Engineer: What surface of the target does this binder cover?

Analyst: A patch of loops and short stretches of strand on endonuclease YncB, of the thermonuclease family, where hydrophobic side chains lie among charged ones. Every structure and outcome here is a computational prediction, not a measurement.

Engineer: The target sequence is: MVPLRSLFGTILVLHLFWSSIASAGTQGYGNVVVDTVTTIYDGDTFRATINDWPPIIGKNIPIRVNGIDTPEMRGGCREEIEQARKAKQEAVAMIRAAKVVELRNINRDKYFRIVADVYLDGKSLGDSLIGKGLAKTYDGGKKEKWCLFSTK

The starting minibinder, 93 residues long, is: HHHHRRRQQRERRRRINLQFMKDFQKFIQKAKAKYGLAALLKLLNNNNDDDDDDDDDDDDDDDKIDERDLKEMKEKFNKMMDKWLAEMYEAQQ

Predicted starting complex, target first:
């Protein structure tokens, strides 16, 4: 008795509408091209300037690379420190060679710090570091260890 | 027309940025008066203390500022920042 085509049509329209709203609400605040990269602290954190933003929130601001974790420069073991130096070296090389540094899916996690996907001439910095074994995927949960044994 | 629409978008972004600068200036004046200069400077210089970054020069155990006041100031700043980001995103749509 109930026409199945009418029921499926209604459900399809709702799914398309729902998907559009979800994407807009969860992807962050769009994209921007960085004007200057100033300081690169390690493999997943650097500072940049975005001239189109108000200076107090756009000049020399910290950027966190979304979705990855690199070893700490002051890590708990020699292996972590060595890997951190390699990750930083590689990030510096890739960022400084890029003609275009773009932040995608911009979010904020602290006062002046931005969290974003970082693209260098169209290539993801995060994916590049993971592919080289210099970063691990990170989604905000428990960070994976870089040391086999706890040393102090 | 593309030119008219792009000019309207640039003007809207300029207005959003100007309003943010006004709001930020009022925030700074109120924060200095209510929470003191030391708390304000700590907020403005405290960029990533809770991250996995290395130890920095920040030693909060010896130079204590009222944590409730710092939290209130952080919340007010975060609301202002979130508003600005949301407005900039909407202006792009």
């Amino acid at each position: 008795m109930v026409p199945l085509r009418s029921l499926f049509g209604t459900i399809l329209v709702l799914h398309l509408f729902w998907s559009s709203i979800a994407s807009a609400g969860t992807q962050g605040y769009g994209n921007v091209v960085v004007d200057t990269v100033t300081t690169i602290y390690d493999g997943d954190t650097f500072r940049a300037t975005i001239n189109d933003w108000p200076p107090i929130i756009g000049k020399n601001i910290p950027i966190r690379v979304n979705g990855i974790d690199t070893p700490e420069m002051r890590g708990g073991c020699r292996e972590e420190i060595e890997q951190a130096r390699k990750a930083k070296q590689e990030a510096v090389a890739m960022i400084r060679a890029a003609k275009v540094v773009e932040l995608r899916n911009i979010n904020r996690d602290k006062y002046f710090r931005i969290v974003a996907d970082v693209y260098l001439d169209g290539k993801s910095l995060g994916d590049s570091l993971i592919g080289k074994g210099l970063a691990k995927t990170y989604d905000g949960g428990k960070k994976e260890k870089w040391c086999l044994f706890s040393t102090k | 027309h593309h030119h008219h629409r792009r000019r309207q978008q640039r003007e809207r972004r300029r207005r959003i940025n100007l309003q943010f600068m006004k709001d930020f200036q009022k925030f700074i004046q109120k924060a200095k008066a209510k929470y003191g200069l030391a708390a304000l400077l700590k907020l403005l210089n405290n960029n990533n203390d809770d991250d996995d970054d290395d130890d920095d020069d920040d030693d909060d155990d010896d130079d204590k500022i009222d944590e409730r006041d710092l939290k209130e100031m952080k919340e007010k700043f975060n609301k202002m920042m979130d508003k600005w980001l949301a407005e900039m995103y909407e202006a792009q749509q």

How do they meet?

Analyst: Binder helix 1 lies against target P54, I56 and I57, and helix 2 against Y111 and F112. Helix 3 runs from that aromatic pair past target R108 to Y29. Each design edits the template, meaning the best design so far.

Engineer: What happens with L43Q in helix 2, D50L in the loop and D82P in helix 3?

Analyst: Predicted affinity decreases sharply. In the template, binder L43 rests on target Y111, D82 forms a salt bridge with target R108, and D50 has no steady partner. The variant cannot be placed reliably. Proline removes the charge and may distort the helix, but no edit is isolated.

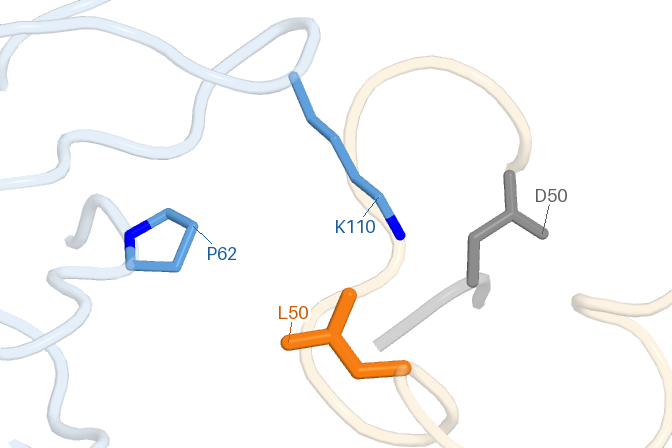
D50L on the earlier pose near target P62 and K110, with the old side chain gray, the new one orange and target residues blue. The close-ups each come from a single predicted structure, whose polar contacts are dashed; a bond that most other predictions lack is treated as absent in the text.

Engineer: And F20R in helix 1, with D54P and D55G in the loop?

Analyst: That scores below the template. Binder F20 covered target P54, I56 and I57, D54 sat near the like charge of target E72, and D55 had no lasting contact. The new pose is uncertain, but arginine plausibly suits that hydrophobic patch poorly.

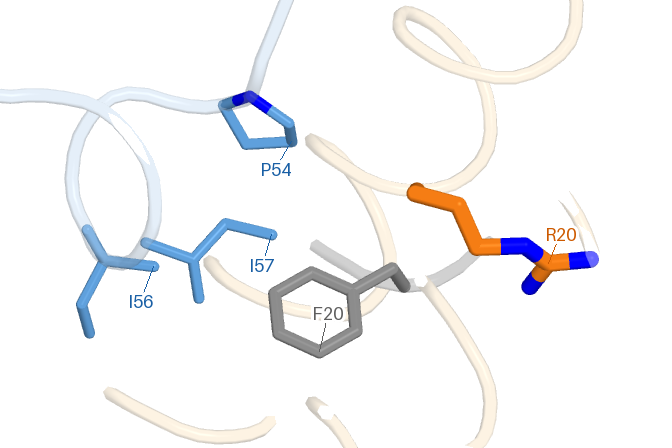
F20R beside target P54, I56 and I57.

Engineer: What about F20L, with D53E in the loop and L85M in helix 3?

Analyst: The combination is predicted to weaken binding. It shrinks the side chain covering the same patch, lengthens one that grazed target E72, and replaces one lying against target Y29 and R108. No dependable pose emerges to show which matters.

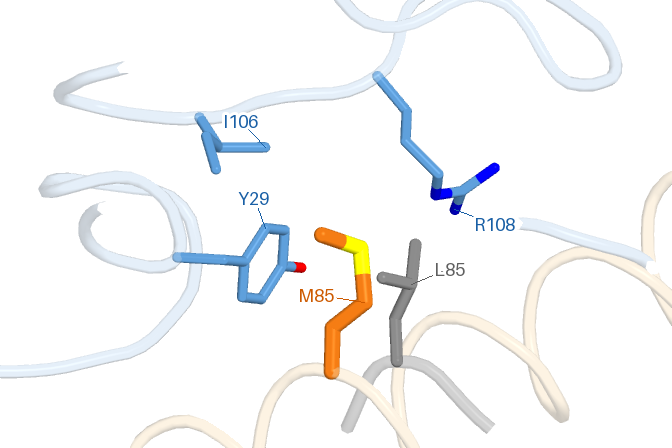
L85M with target Y29, I106 and R108.

Engineer: And L85M alone?

Analyst: It scores level with the template, which stays. Methionine keeps target Y29 and R108 and adds I106, while binder Q92 gains a hydrogen bond to the backbone of target N31. This suggests the previous loss came from F20L or D53E, more likely F20L given the ring's contacts.

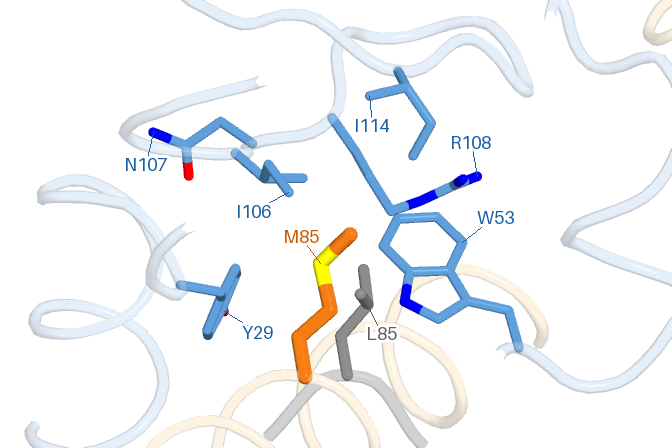
L85M among target Y29, W53, I106, N107, R108 and I114.

Engineer: What does D55W do in the loop?

Analyst: Predicted affinity is essentially unchanged, and the edit is dropped. Neither aspartate nor tryptophan holds a steady contact with the target.

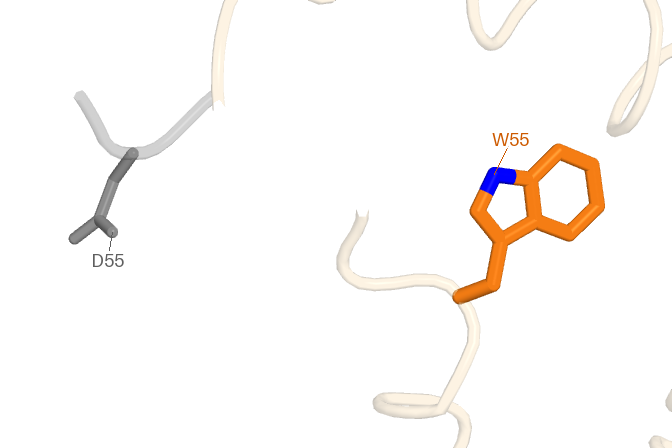
D55W, with the old binder laid onto the new pose and no target residue close enough to draw.

Engineer: How about F24L in helix 1?

Analyst: It scores below the template. Both side chains touch target I56, but the pose shifts. The larger, flat ring may seat the helix better than leucine does.

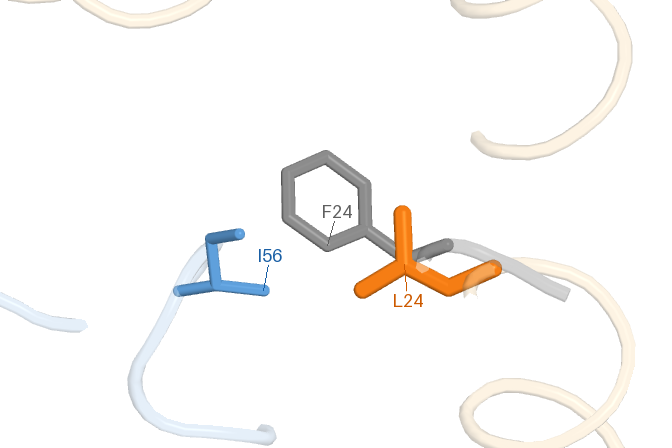
F24L beside target I56.

Engineer: What of D51K in the loop, with W84R and L85V in helix 3?

Analyst: They are predicted to weaken binding greatly. Binder D51 paired with target R113, W84 lay against target W53, P54 and I57, and L85 met target Y29 and R108. No trustworthy pose remains. Charge reversal and a charge in the hydrophobic patch are both plausible causes, and valine's share is unknown.

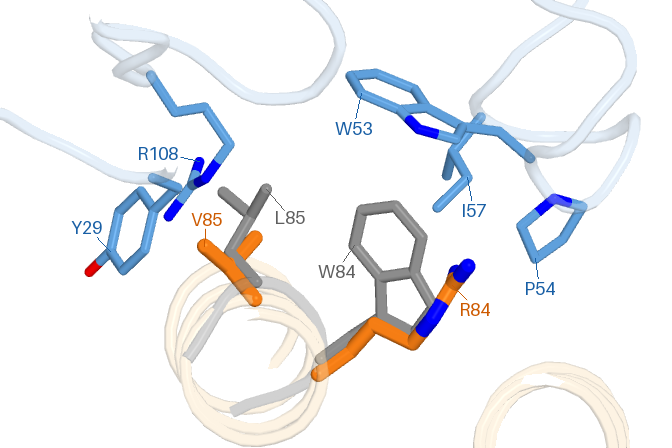
W84R and L85V on the earlier pose, with target Y29, W53, P54, I57 and R108.

Engineer: And L85I?

Analyst: Predicted affinity increases greatly, making this the new template. The side chain keeps target R108 but trades Y29 for N107, and the pose shifts. Binder W84 and M88 now reach target Y29, and binder N48 gains a backbone hydrogen bond to target R47. Binder N78 loses its backbone bond to target R108, and Y89 leaves target G30. Isoleucine branches nearer the backbone than leucine or methionine, which may favor this seating. Valine branches there too, but came with other edits.

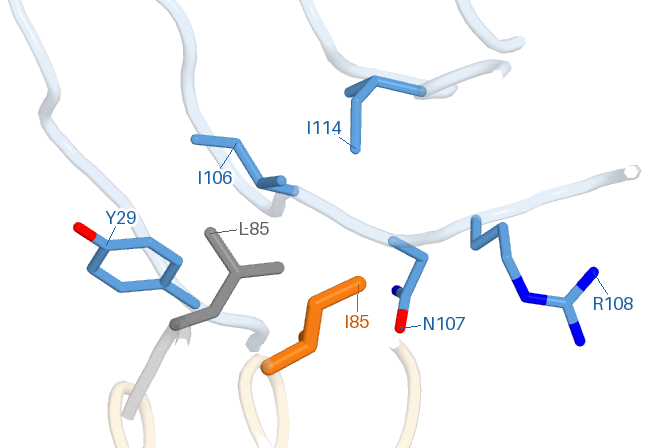
L85I among target Y29, I106, N107, R108 and I114.

Engineer: What follows from N47V and N48K in helix 2, with N78L in helix 3?

Analyst: They are predicted to strengthen binding, and all are carried forward. Binder V47 keeps target F112 and adds I56. Binder K48 retains the bond to target R47, rests on I56, and hydrogen-bonds to the backbones of P55, I56 and K59. Binder L78 extends from target R108 to Y111 and F112, and binder N46 and M81 also gain F112. Nonpolar side chains probably suit these rings, and lysine can donate to backbone carbonyls, but the credit cannot be divided.

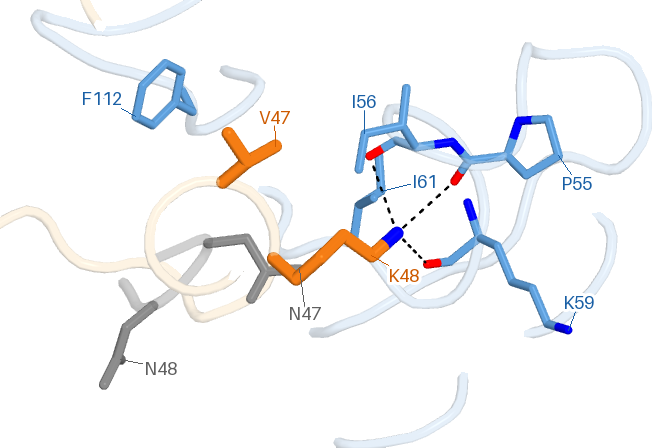
N48K and N47V with target P55, I56, K59, I61 and F112, the old binder laid onto the new pose.

Engineer: What about D49N and D50G in the loop, plus W84F?

Analyst: The design scores about the same, so the template stands. Binder F84 keeps target W53, P54 and I57 but loses Y29. Position 49 stays marginal, and glycine only brushes target P62, where D50 packed. Elsewhere, new contacts with target K110 and Y111 accompany lost packing by binder L43, L78 and M81.

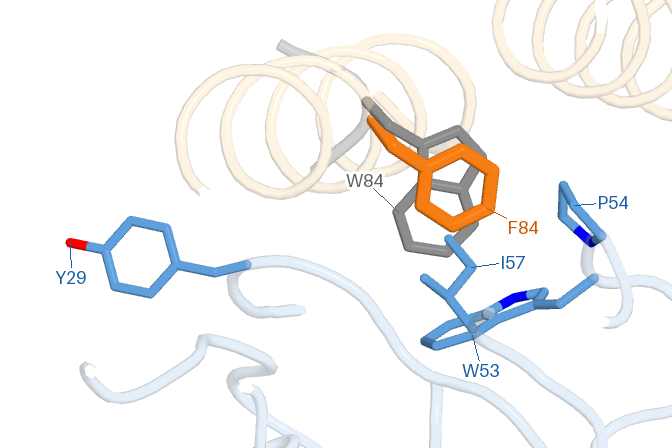
W84F with target Y29, W53, P54 and I57.

Engineer: And W84F by itself?

Analyst: It scores far below the template. The smaller ring again loses target Y29, as does binder M88, while binder I85 leaves target N107 and N46 leaves target F112. The loop edits apparently compensated before, so the ring's lost contact cannot be the whole explanation.

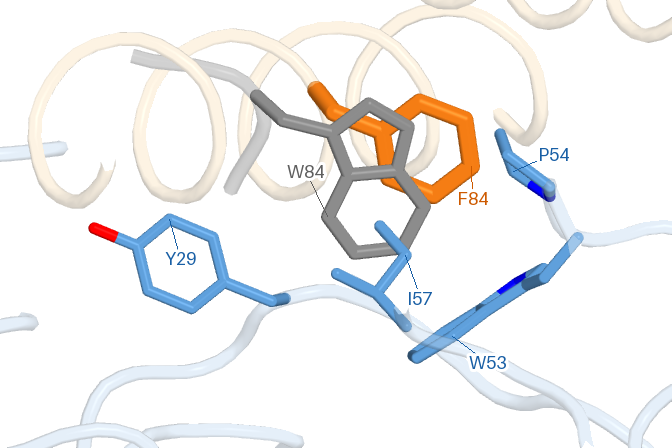
W84F beside target Y29, W53, P54 and I57.

Engineer: Suppose W84F comes with D50G and I85L?

Analyst: Predicted affinity holds steady, and the template is unchanged. Binder F84 and M88 lose target Y29, but L85 and A86 pick it up, with L85 leaving target N107 and R108. Binder G50 only skims target P62 and R113. Both designs that tolerate W84F contain D50G, hinting that loop flexibility helps, though that edit is not isolated.

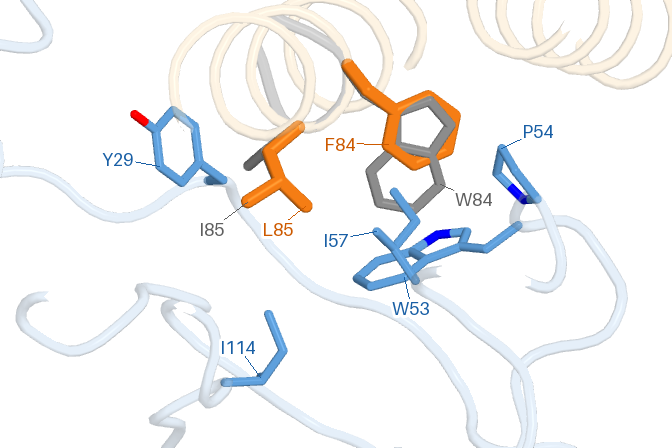
W84F and I85L with target Y29, W53, P54, I57 and I114, the old binder laid onto the new pose.

Engineer: What does N17R do in helix 1?

Analyst: Predicted affinity decreases steeply. Asparagine hydrogen-bonded to the backbone of target D52 and touched P54, whereas the arginine variant has no reliable placement. A short polar side chain may fit that spacing better.

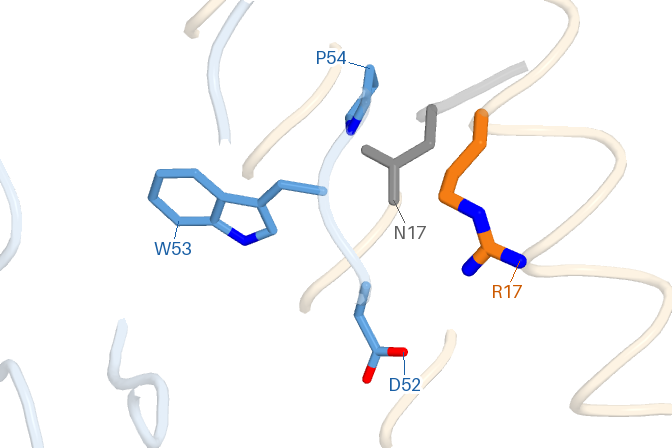
N17R near target D52, W53 and P54.

Engineer: And Y89K in helix 3?

Analyst: It scores on a par with the template and is not kept. Packing against target G28 and Y29 gives way to a hydrogen bond with target N107, perhaps an even trade.

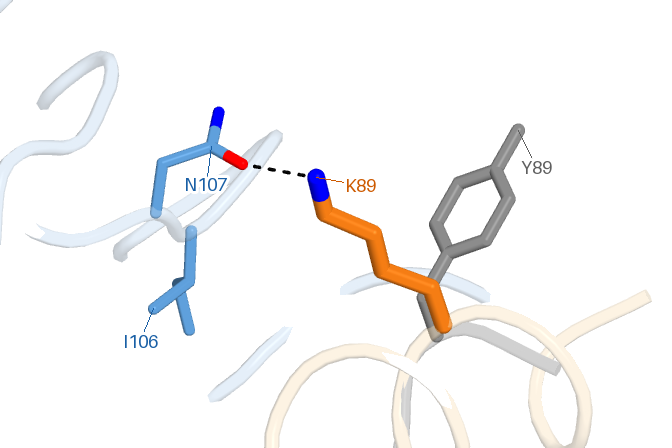
Y89K near target I106 and N107, the old binder laid onto the new pose.

Engineer: How do N17R, D49N and W84F fare together?

Analyst: They are predicted to weaken binding. Binder R17 touches target P54 without the backbone bond, F84 and M88 lose target Y29, and position 49 still only grazes target R47. The loss is milder than with N17R or W84F alone. A new salt bridge from binder R13 to target D52 may contribute, but the contacts do not settle why.

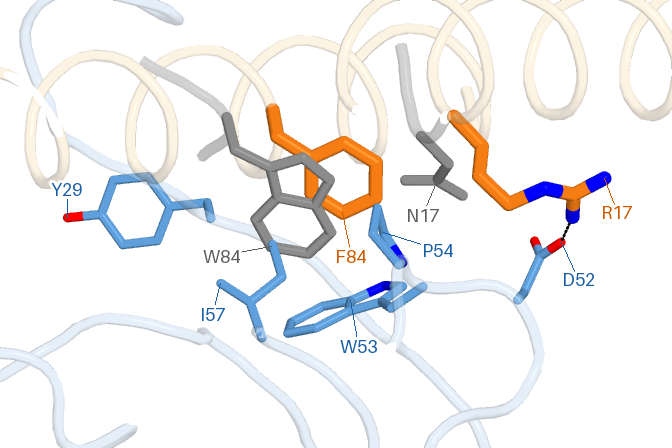
W84F and N17R with target Y29, D52, W53, P54 and I57.

Engineer: Which design comes out best?

Analyst: The one carrying N47V, N48K, N78L and L85I, which scores far above the start and has a confidently modelled interface: HHHHRRRQQRERRRRINLQFMKDFQKFIQKAKAKYGLAALLKLLNNVKDDDDDDDDDDDDDDDKIDERDLKEMKEKFLKMMDKWIAEMYEAQQ

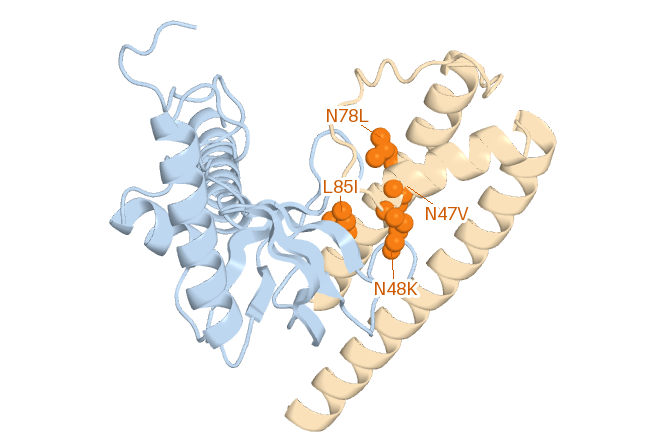
The final complex, with the target pale blue, the binder pale orange and side chains that differ from the start as orange spheres.

Engineer: So what does this target want from a binder?

Analyst: The predictions favor hydrophobic cover for target P54, I56 and I57, using binder F20, F24 and W84, whose large ring also reaches target Y29. They favor isoleucine at 85 and a short hydrogen-bonding asparagine at 17. As a group, nonpolar residues at 47 and 78 around target F112, with lysine at 48 reaching the target backbone, are favored too. Binder D52, D54 and D82 pair with target R113, K110 and R108, though their individual worth is untested. Positions 55 and 89 tolerate the edits tried. The predictions argue against arginine at 17 or on the hydrophobic patch, smaller side chains at 24 or, without compensating edits, at 84, and probably proline within helix 3.